Side-chain swaps in a minibinder against an Aha1-like domain protein

Target sequence: MQRENKTVVPEIITIRLFNHPINQVFNAWADPQLLAQWWGPKGFSNTFHEFDFTAGGEWKFTMHAPDGTDYFNECRFVEIKSPDKIVLEHIEPIHTFTVTATFEELNKSTRLSFSMQFDLLSEYEKLHHFIAAANEENFDRLEYVLQHQK

Starting binder sequence: SRSGRGSRELREKVRHARRAAGDASALFYLLYYFLGRVRRPEERRRAFAGLSDEEADEIRRLMEEILDMVLDGKLDEKEVRELVDEIEELV

The two are predicted to dock like this:
Amino acid sequence: MQRENKTVVPEIITIRLFNHPINQVFNAWADPQLLAQWWGPKGFSNTFHEFDFTAGGEWKFTMHAPDGTDYFNECRFVEIKSPDKIVLEHIEPIHTFTVTATFEELNKSTRLSFSMQFDLLSEYEKLHHFIAAANEENFDRLEYVLQHQK
Amino acid sequence: SRSGRGSRELREKVRHARRAAGDASALFYLLYYFLGRVRRPEERRRAFAGLSDEEADEIRRLMEEILDMVLDGKLDEKEVRELVDEIEELV
């Protein structure tokens, strides 16, 4: 199959600047006690069933919606390069995207670049506006955790 | 809806979609997770037990139409309820 070089790249990118050192921002991903507090949409909570933070490791968790509905998620870590980079695949509910988080220290702040790359252009076209907005909400939660942790 | 058509889970998801007809976030998670799971053949067979492949495909199409309204920012509660009515005729 020929793929056009000028088609839309199936990737949503969110960039955020956090006024915190790189190791603190990275640790908010690496520490399951912190990650469970901010991962996911506003109003959701998490129960982690497995969290093996290493290349090839599994991350299995249930998101608890405000209405009481549970949503199971399975991810796999592909690459972890502390404190600069995390790559993971979303496996459940569908295996449609890969996340790459990169962390760059700028003076005493950290720039997070958060990429969601879809396997299918059609999924990207359906989801990108909704997901881009949801990502900003998610990183507001991360900001909150960083401000209230030691 | 008719007892025994489709799985209990499918019928519960359809009732949930009706309750959530004005709630974009609830509809997104409900439908995105269900539609994602039933892409796998074993999950499809379980969810749509007792339905023909054509009936299962029509239900998926109707659910995708609801999800598209959510993703486009054009949710219409009346249209969601009408699509749910069509799904309920099949289950």

The target is an Activator of Hsp90 ATPase homologue 1/2-like C-terminal domain-containing protein from Bacteroidota, and the binder is a helical minibinder of 91 residues. The site on the target combines a helical stretch, including K126, L127 and F130, with strand residues M63, T69 and Y71 and loop residues such as P41, F44 and I94.

The binder's second helix supplies most of the starting interface through F28, Y29, L30, Y32 and Y33, joined by H16 from the first helix and L71 from the fourth. All structures and binding effects described here are computed predictions, not experimental findings. Each design is compared with the template, meaning the best design up to that point.

As a result of L71E, much of the predicted affinity for the target is lost. In the template, L71 rests against target K126, L127 and F130. With glutamate there, the binder has no reliable placement on the target. A carboxylate could in principle pair with the lysine, but the cost of pressing a charge against leucine and phenylalanine probably dominates.

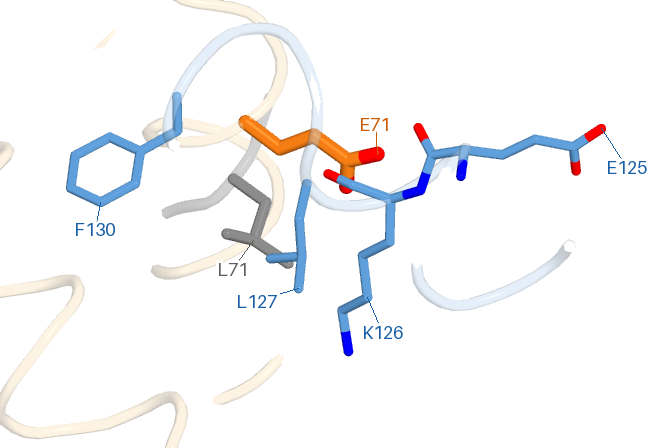
L71E beside target E125, K126, L127 and F130, with the old side chain in gray, the new one in orange and target residues in blue. Each close-up shows one of several predicted models, with close polar atoms joined by dashes; the text goes by what most predictions agree on, which may be fewer bonds.

For the A24K design, the predicted verdict is an improved binder. Alanine at this second-helix position makes no lasting contact, whereas lysine lies against target F130 and forms a salt bridge with E137. Lysine seems to suit the spot because it offers a hydrocarbon stem to the ring and a positive tip to the acid. Elsewhere, binder H16 and A20 gain contacts around target D67 to T69, while binder R39 and R40 lose their salt bridges. A24K becomes the template.

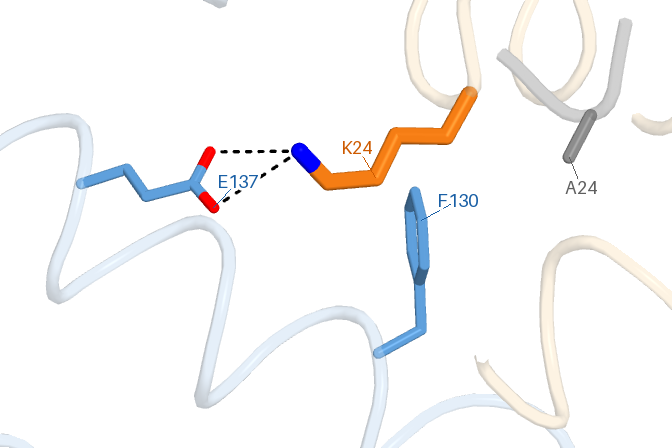
A24K with target F130 and E137.

As a variant of the template, E64Q+L67E+L71W is predicted to be a far weaker binder. All three swaps fall in the fourth helix, where E64 forms a salt bridge with target K126, L67 grazes that lysine, and L71 covers K126, L127 and F130. No dependable bound structure emerges. The lost charge pair, the new acid and the bulky indole could each contribute, and this design cannot separate them.

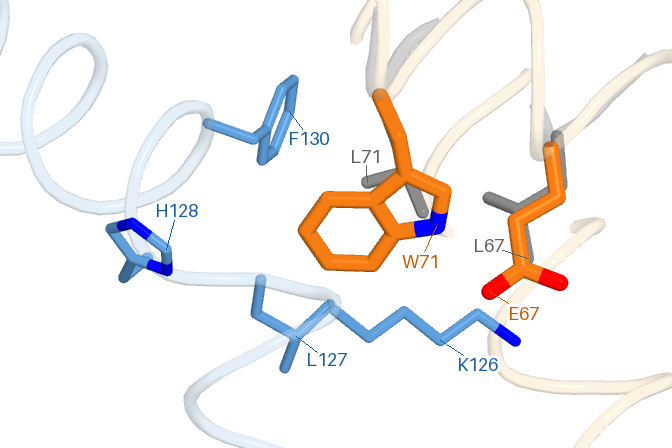
L71W and L67E, laid onto the template's pose, with target K126, L127, H128 and F130.

The swap E64I brings a large loss of computed affinity. The salt bridge to target K126 gives way to a glancing contact from isoleucine. Binder D68 pairs with K126 instead, but binder K24 no longer lies on target F130, and H16 and A20 lose packing on target G68 and D67. The acid at position 64 may therefore help seat the whole binder in a way that a nearby acid does not.

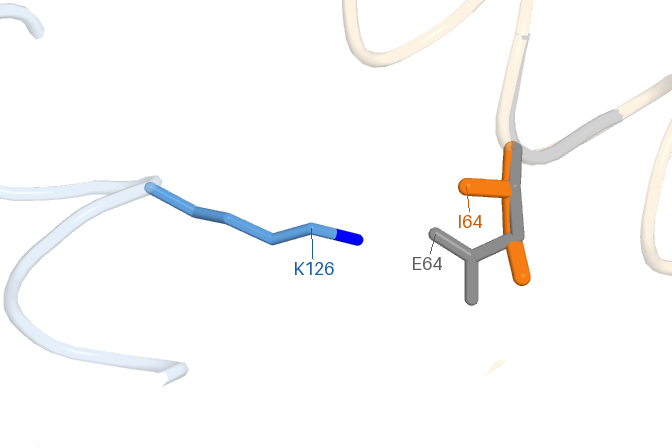
E64I with target K126, the old binder laid onto the new pose.

The verdict on L30T is a severely impaired binder, as modelled. L30, in the second helix, leans on target T69 and hydrogen-bonds to Y71 through its backbone. Threonine keeps that bond and adds another to Y71, but gives up the packing on T69, and binder H16 loses contacts with target D67, G68 and T69. An extra hydrogen bond apparently does not repay these losses.

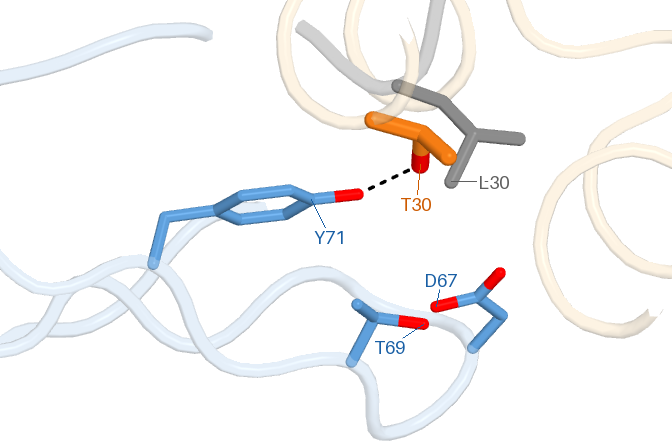
L30T with target D67, T69 and Y71.

Compared with the template, G36V is expected to bind more weakly. G36, in the second helix, only brushes target I94, and valine brushes P93, I94 and H95 without settling against them. Binder Y32 and Y33 gain packing on I94, while farther away H16, A20 and K24 lose packing on the target. One reading is that added bulk here shifts the binder, favoring one end of the interface at the expense of the other.

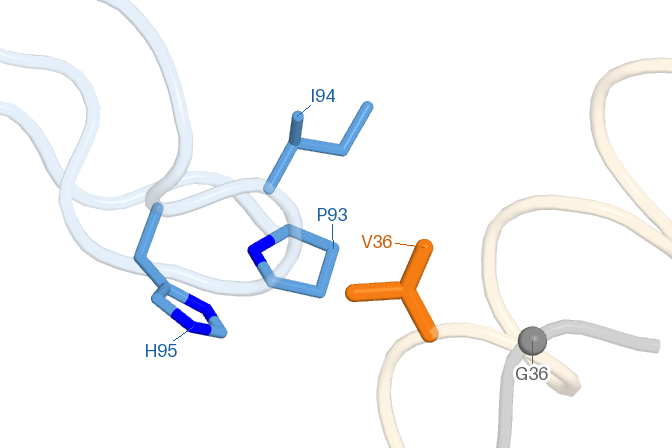
G36V with target P93, I94 and H95.

As a result of S25Y, predicted affinity is gained. The serine, in the second helix, touches only target P41. Tyrosine keeps that contact, extends to K42, F44, F130, A134 and E137, and hydrogen-bonds to E137. The ring plausibly fills the space between the target's loop and helix, with its hydroxyl suited to the acid at the edge. Binder Y33 loses its contact with target P93. The template now carries A24K+S25Y.

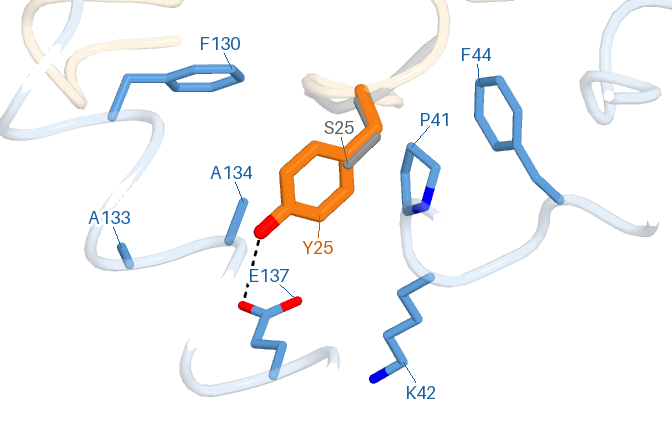
S25Y with target P41, K42, F44, F130, A133, A134 and E137.

For R15K, the computed verdict is a greatly impaired binder. Neither arginine nor lysine at this first-helix position keeps a contact with the target, and the only interface change is that binder Y32 gains packing on target I94. The contacts do not explain this result.

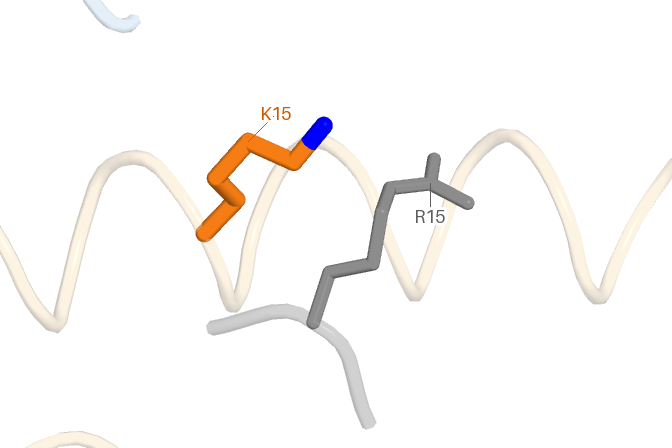
R15K, the old binder laid onto the new pose, with no target residue near enough to draw.

As a variant of the template, G36S is a much weaker binder in the prediction. Glycine lies just within reach of target I94, and with serine the complex is too uncertain to read. Since both valine and serine fare worse, the position may favor having no side chain, although size alone does not explain why serine costs so much.

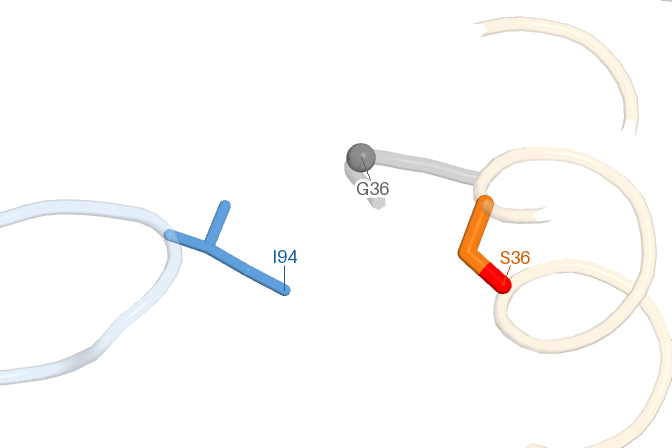
G36S, laid onto the template's pose, with target I94.

With E88D, modelled affinity falls sharply. E88 sits in the fifth helix without a persistent target contact, and the aspartate design finds no trustworthy binding position. Aspartate is generally less favorable in helices than glutamate, so an effect on the binder's own fold is possible, but the contacts offer no explanation.

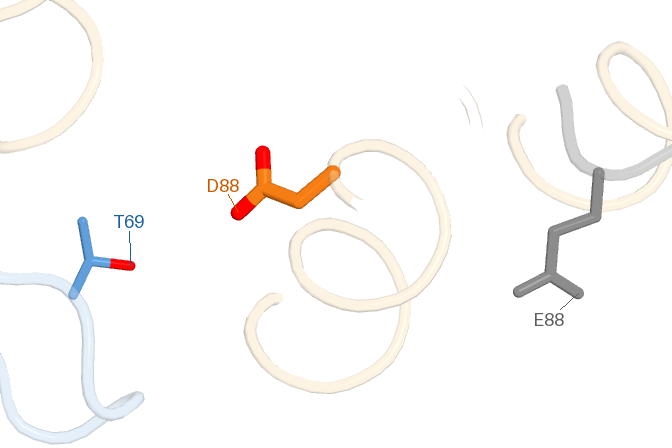
E88D, laid onto the template's pose, with target T69.

The predicted verdict on G4R+S7L+A17L is an improved binder. Position 4 lies in a loop and positions 7 and 17 in the first helix, and none holds a target contact before or after. Elsewhere, binder A20 and Y33 lose packing on target D67 and Y71, respectively, and binder R39 approaches the similarly charged target K126. None of this accounts for the gain. The leucines might stabilize the binder itself, but no single swap can be credited. All three join the template.

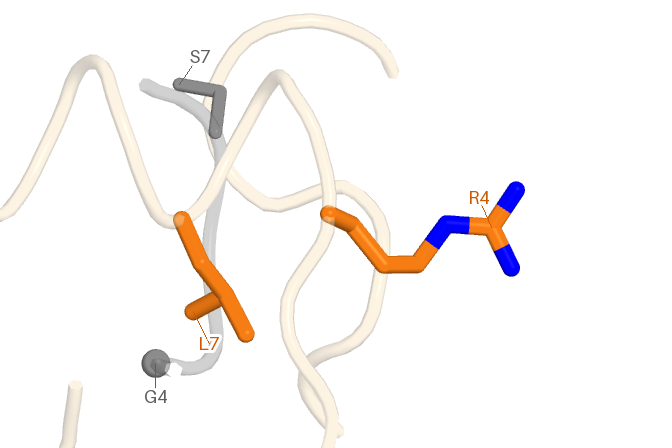
G4R and S7L, the old binder laid onto the new pose, with no target residue near enough to draw.

Relative to this template, K24P is predicted to be a weaker binder. Lysine's salt bridge with target E137 disappears, and its packing on F130 dwindles to a light touch. Proline also lacks the backbone NH used in helical hydrogen bonds. Together with the earlier alanine comparison, this suggests that position 24 benefits from reach and positive charge.

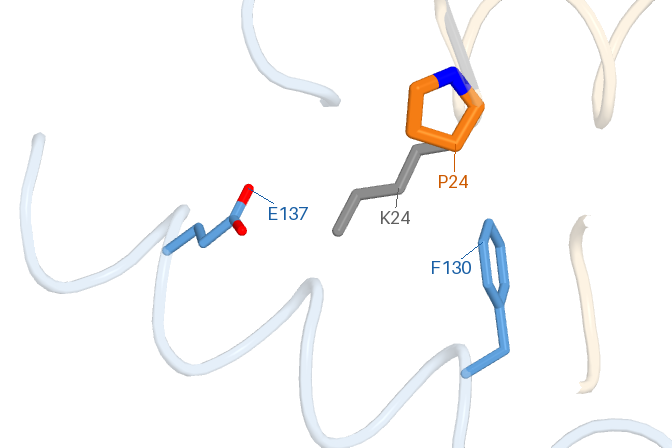
K24P with target F130 and E137.

As a result of Y29L, computed affinity is lost. From the second helix, Y29 spans target P41, F44, M63 and Y71. Leucine retains F44 and Y71 but misses P41 and M63, and binder Y25 also comes away from target K42. Hydrophobic character alone seems insufficient on a patch that an aromatic ring covers more fully.

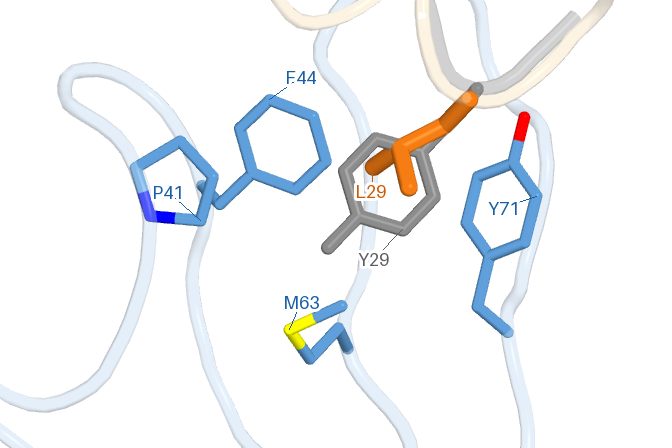
Y29L with target P41, F44, M63 and Y71.

For A26F, the modelled verdict is a heavily impaired binder. The alanine, also in the second helix, sits lightly against target F44, P66, D67 and Y71. Phenylalanine packs against A65, P66 and D67, but binder H16 and R19 lose their hydrogen bonds to the D67 backbone, and H16 leaves target G68. The large ring probably wedges this target loop away from the first helix, so a local gain in contact costs interactions next door.

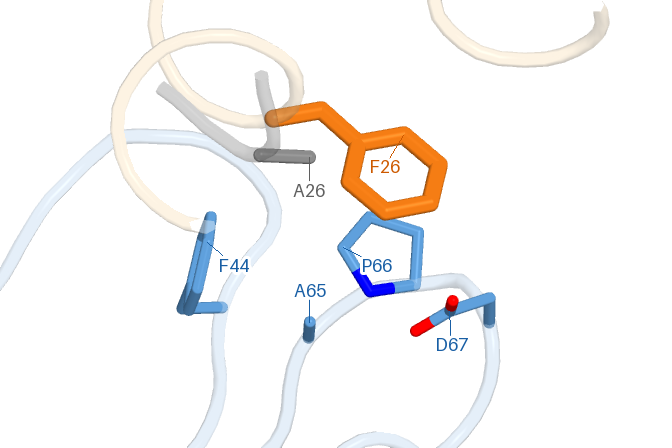
A26F with target F44, A65, P66 and D67.

As a variant of the template, F28L is expected to bind far more weakly. F28 projects from the second helix onto target L127 and F130, and the leucine design has no convincing bound arrangement. The likely inference is that this hydrophobic patch needs the broad, flat surface of the ring.

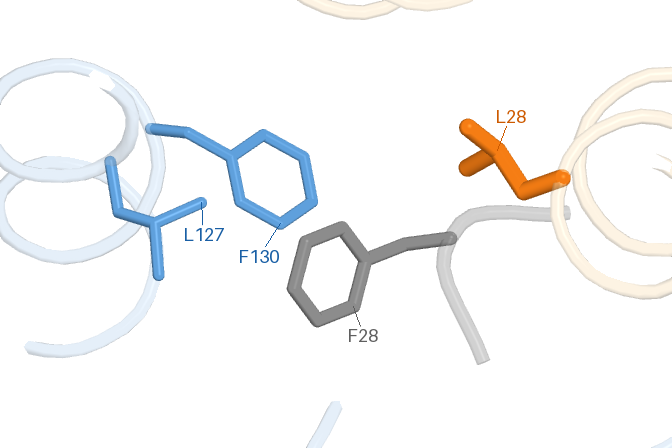
F28L, laid onto the template's pose, with target L127 and F130.

The swap L71R costs a great deal of predicted affinity. Arginine still lies along target K126 and L127, but it loses leucine's contact with F130 and brings a positive charge close to K126. Charges of both signs have now fared badly here, which points to a preference for a nonpolar side chain.

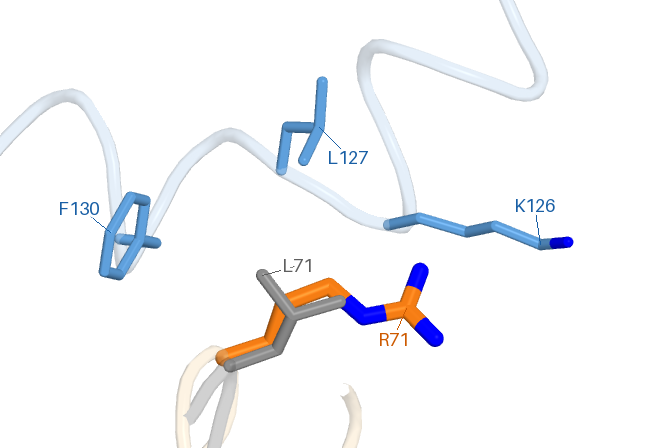
L71R with target K126, L127 and F130.

The computed verdict on Y32F is an impaired binder. Y32, in the second helix, rests on target K126 and L127. Phenylalanine keeps L127 but trades K126 for H95. Binder D72 gains a salt bridge with K126 and binder R39 is no longer near that lysine, both seemingly favorable changes. The hydroxyl may help orient the ring, but the contacts do not clearly explain the loss.

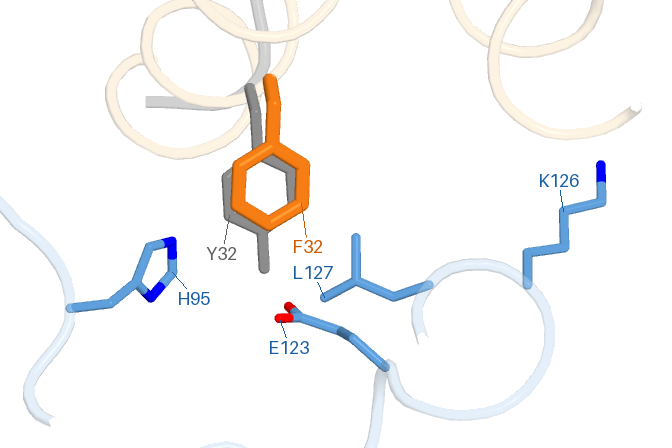
Y32F with target H95, E123, K126 and L127.

The best design overall is G4R+S7L+A17L+A24K+S25Y. It is predicted to bind far better than the starting design, and its interface is modelled with confidence.

Final binder sequence: SRSRRGLRELREKVRHLRRAAGDKYALFYLLYYFLGRVRRPEERRRAFAGLSDEEADEIRRLMEEILDMVLDGKLDEKEVRELVDEIEELV

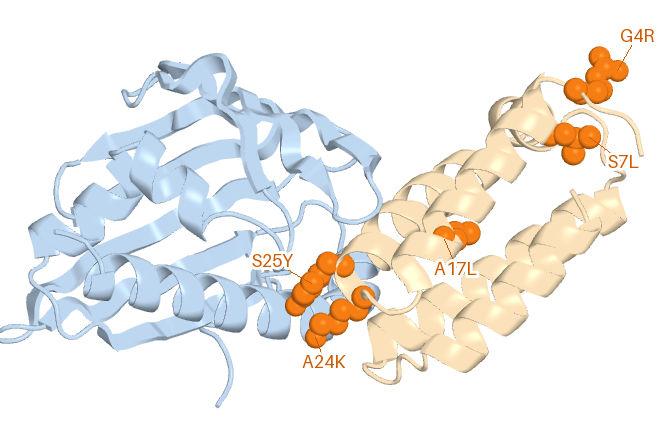
The whole final complex, with the target in pale blue, the binder in pale orange and the side chains that differ from the start as orange spheres.

Against this target, the predictions favor a second helix rich in aromatic side chains: Y25 between the target's P41 loop and the helix bearing E137, F28 on target L127 and F130, Y29 across target P41, F44, M63 and Y71, and tyrosine over phenylalanine at position 32. Leucines at binder positions 30 and 71 extend this surface. At its edges, the predictions favor complementary charges, with binder K24 facing target E137 and an acid at position 64 near target K126, along with hydrogen bonds from binder H16 and R19 to target D67.

They disfavor charge at binder position 71, leucine in place of the rings at 28 and 29, threonine at 30, proline at 24, and larger residues in place of A26 or G36. They also favor keeping R15, E88 and the combined G4R+S7L+A17L swaps, although none of these positions makes a lasting contact with the target, so even a conservative swap outside the interface cannot be assumed harmless.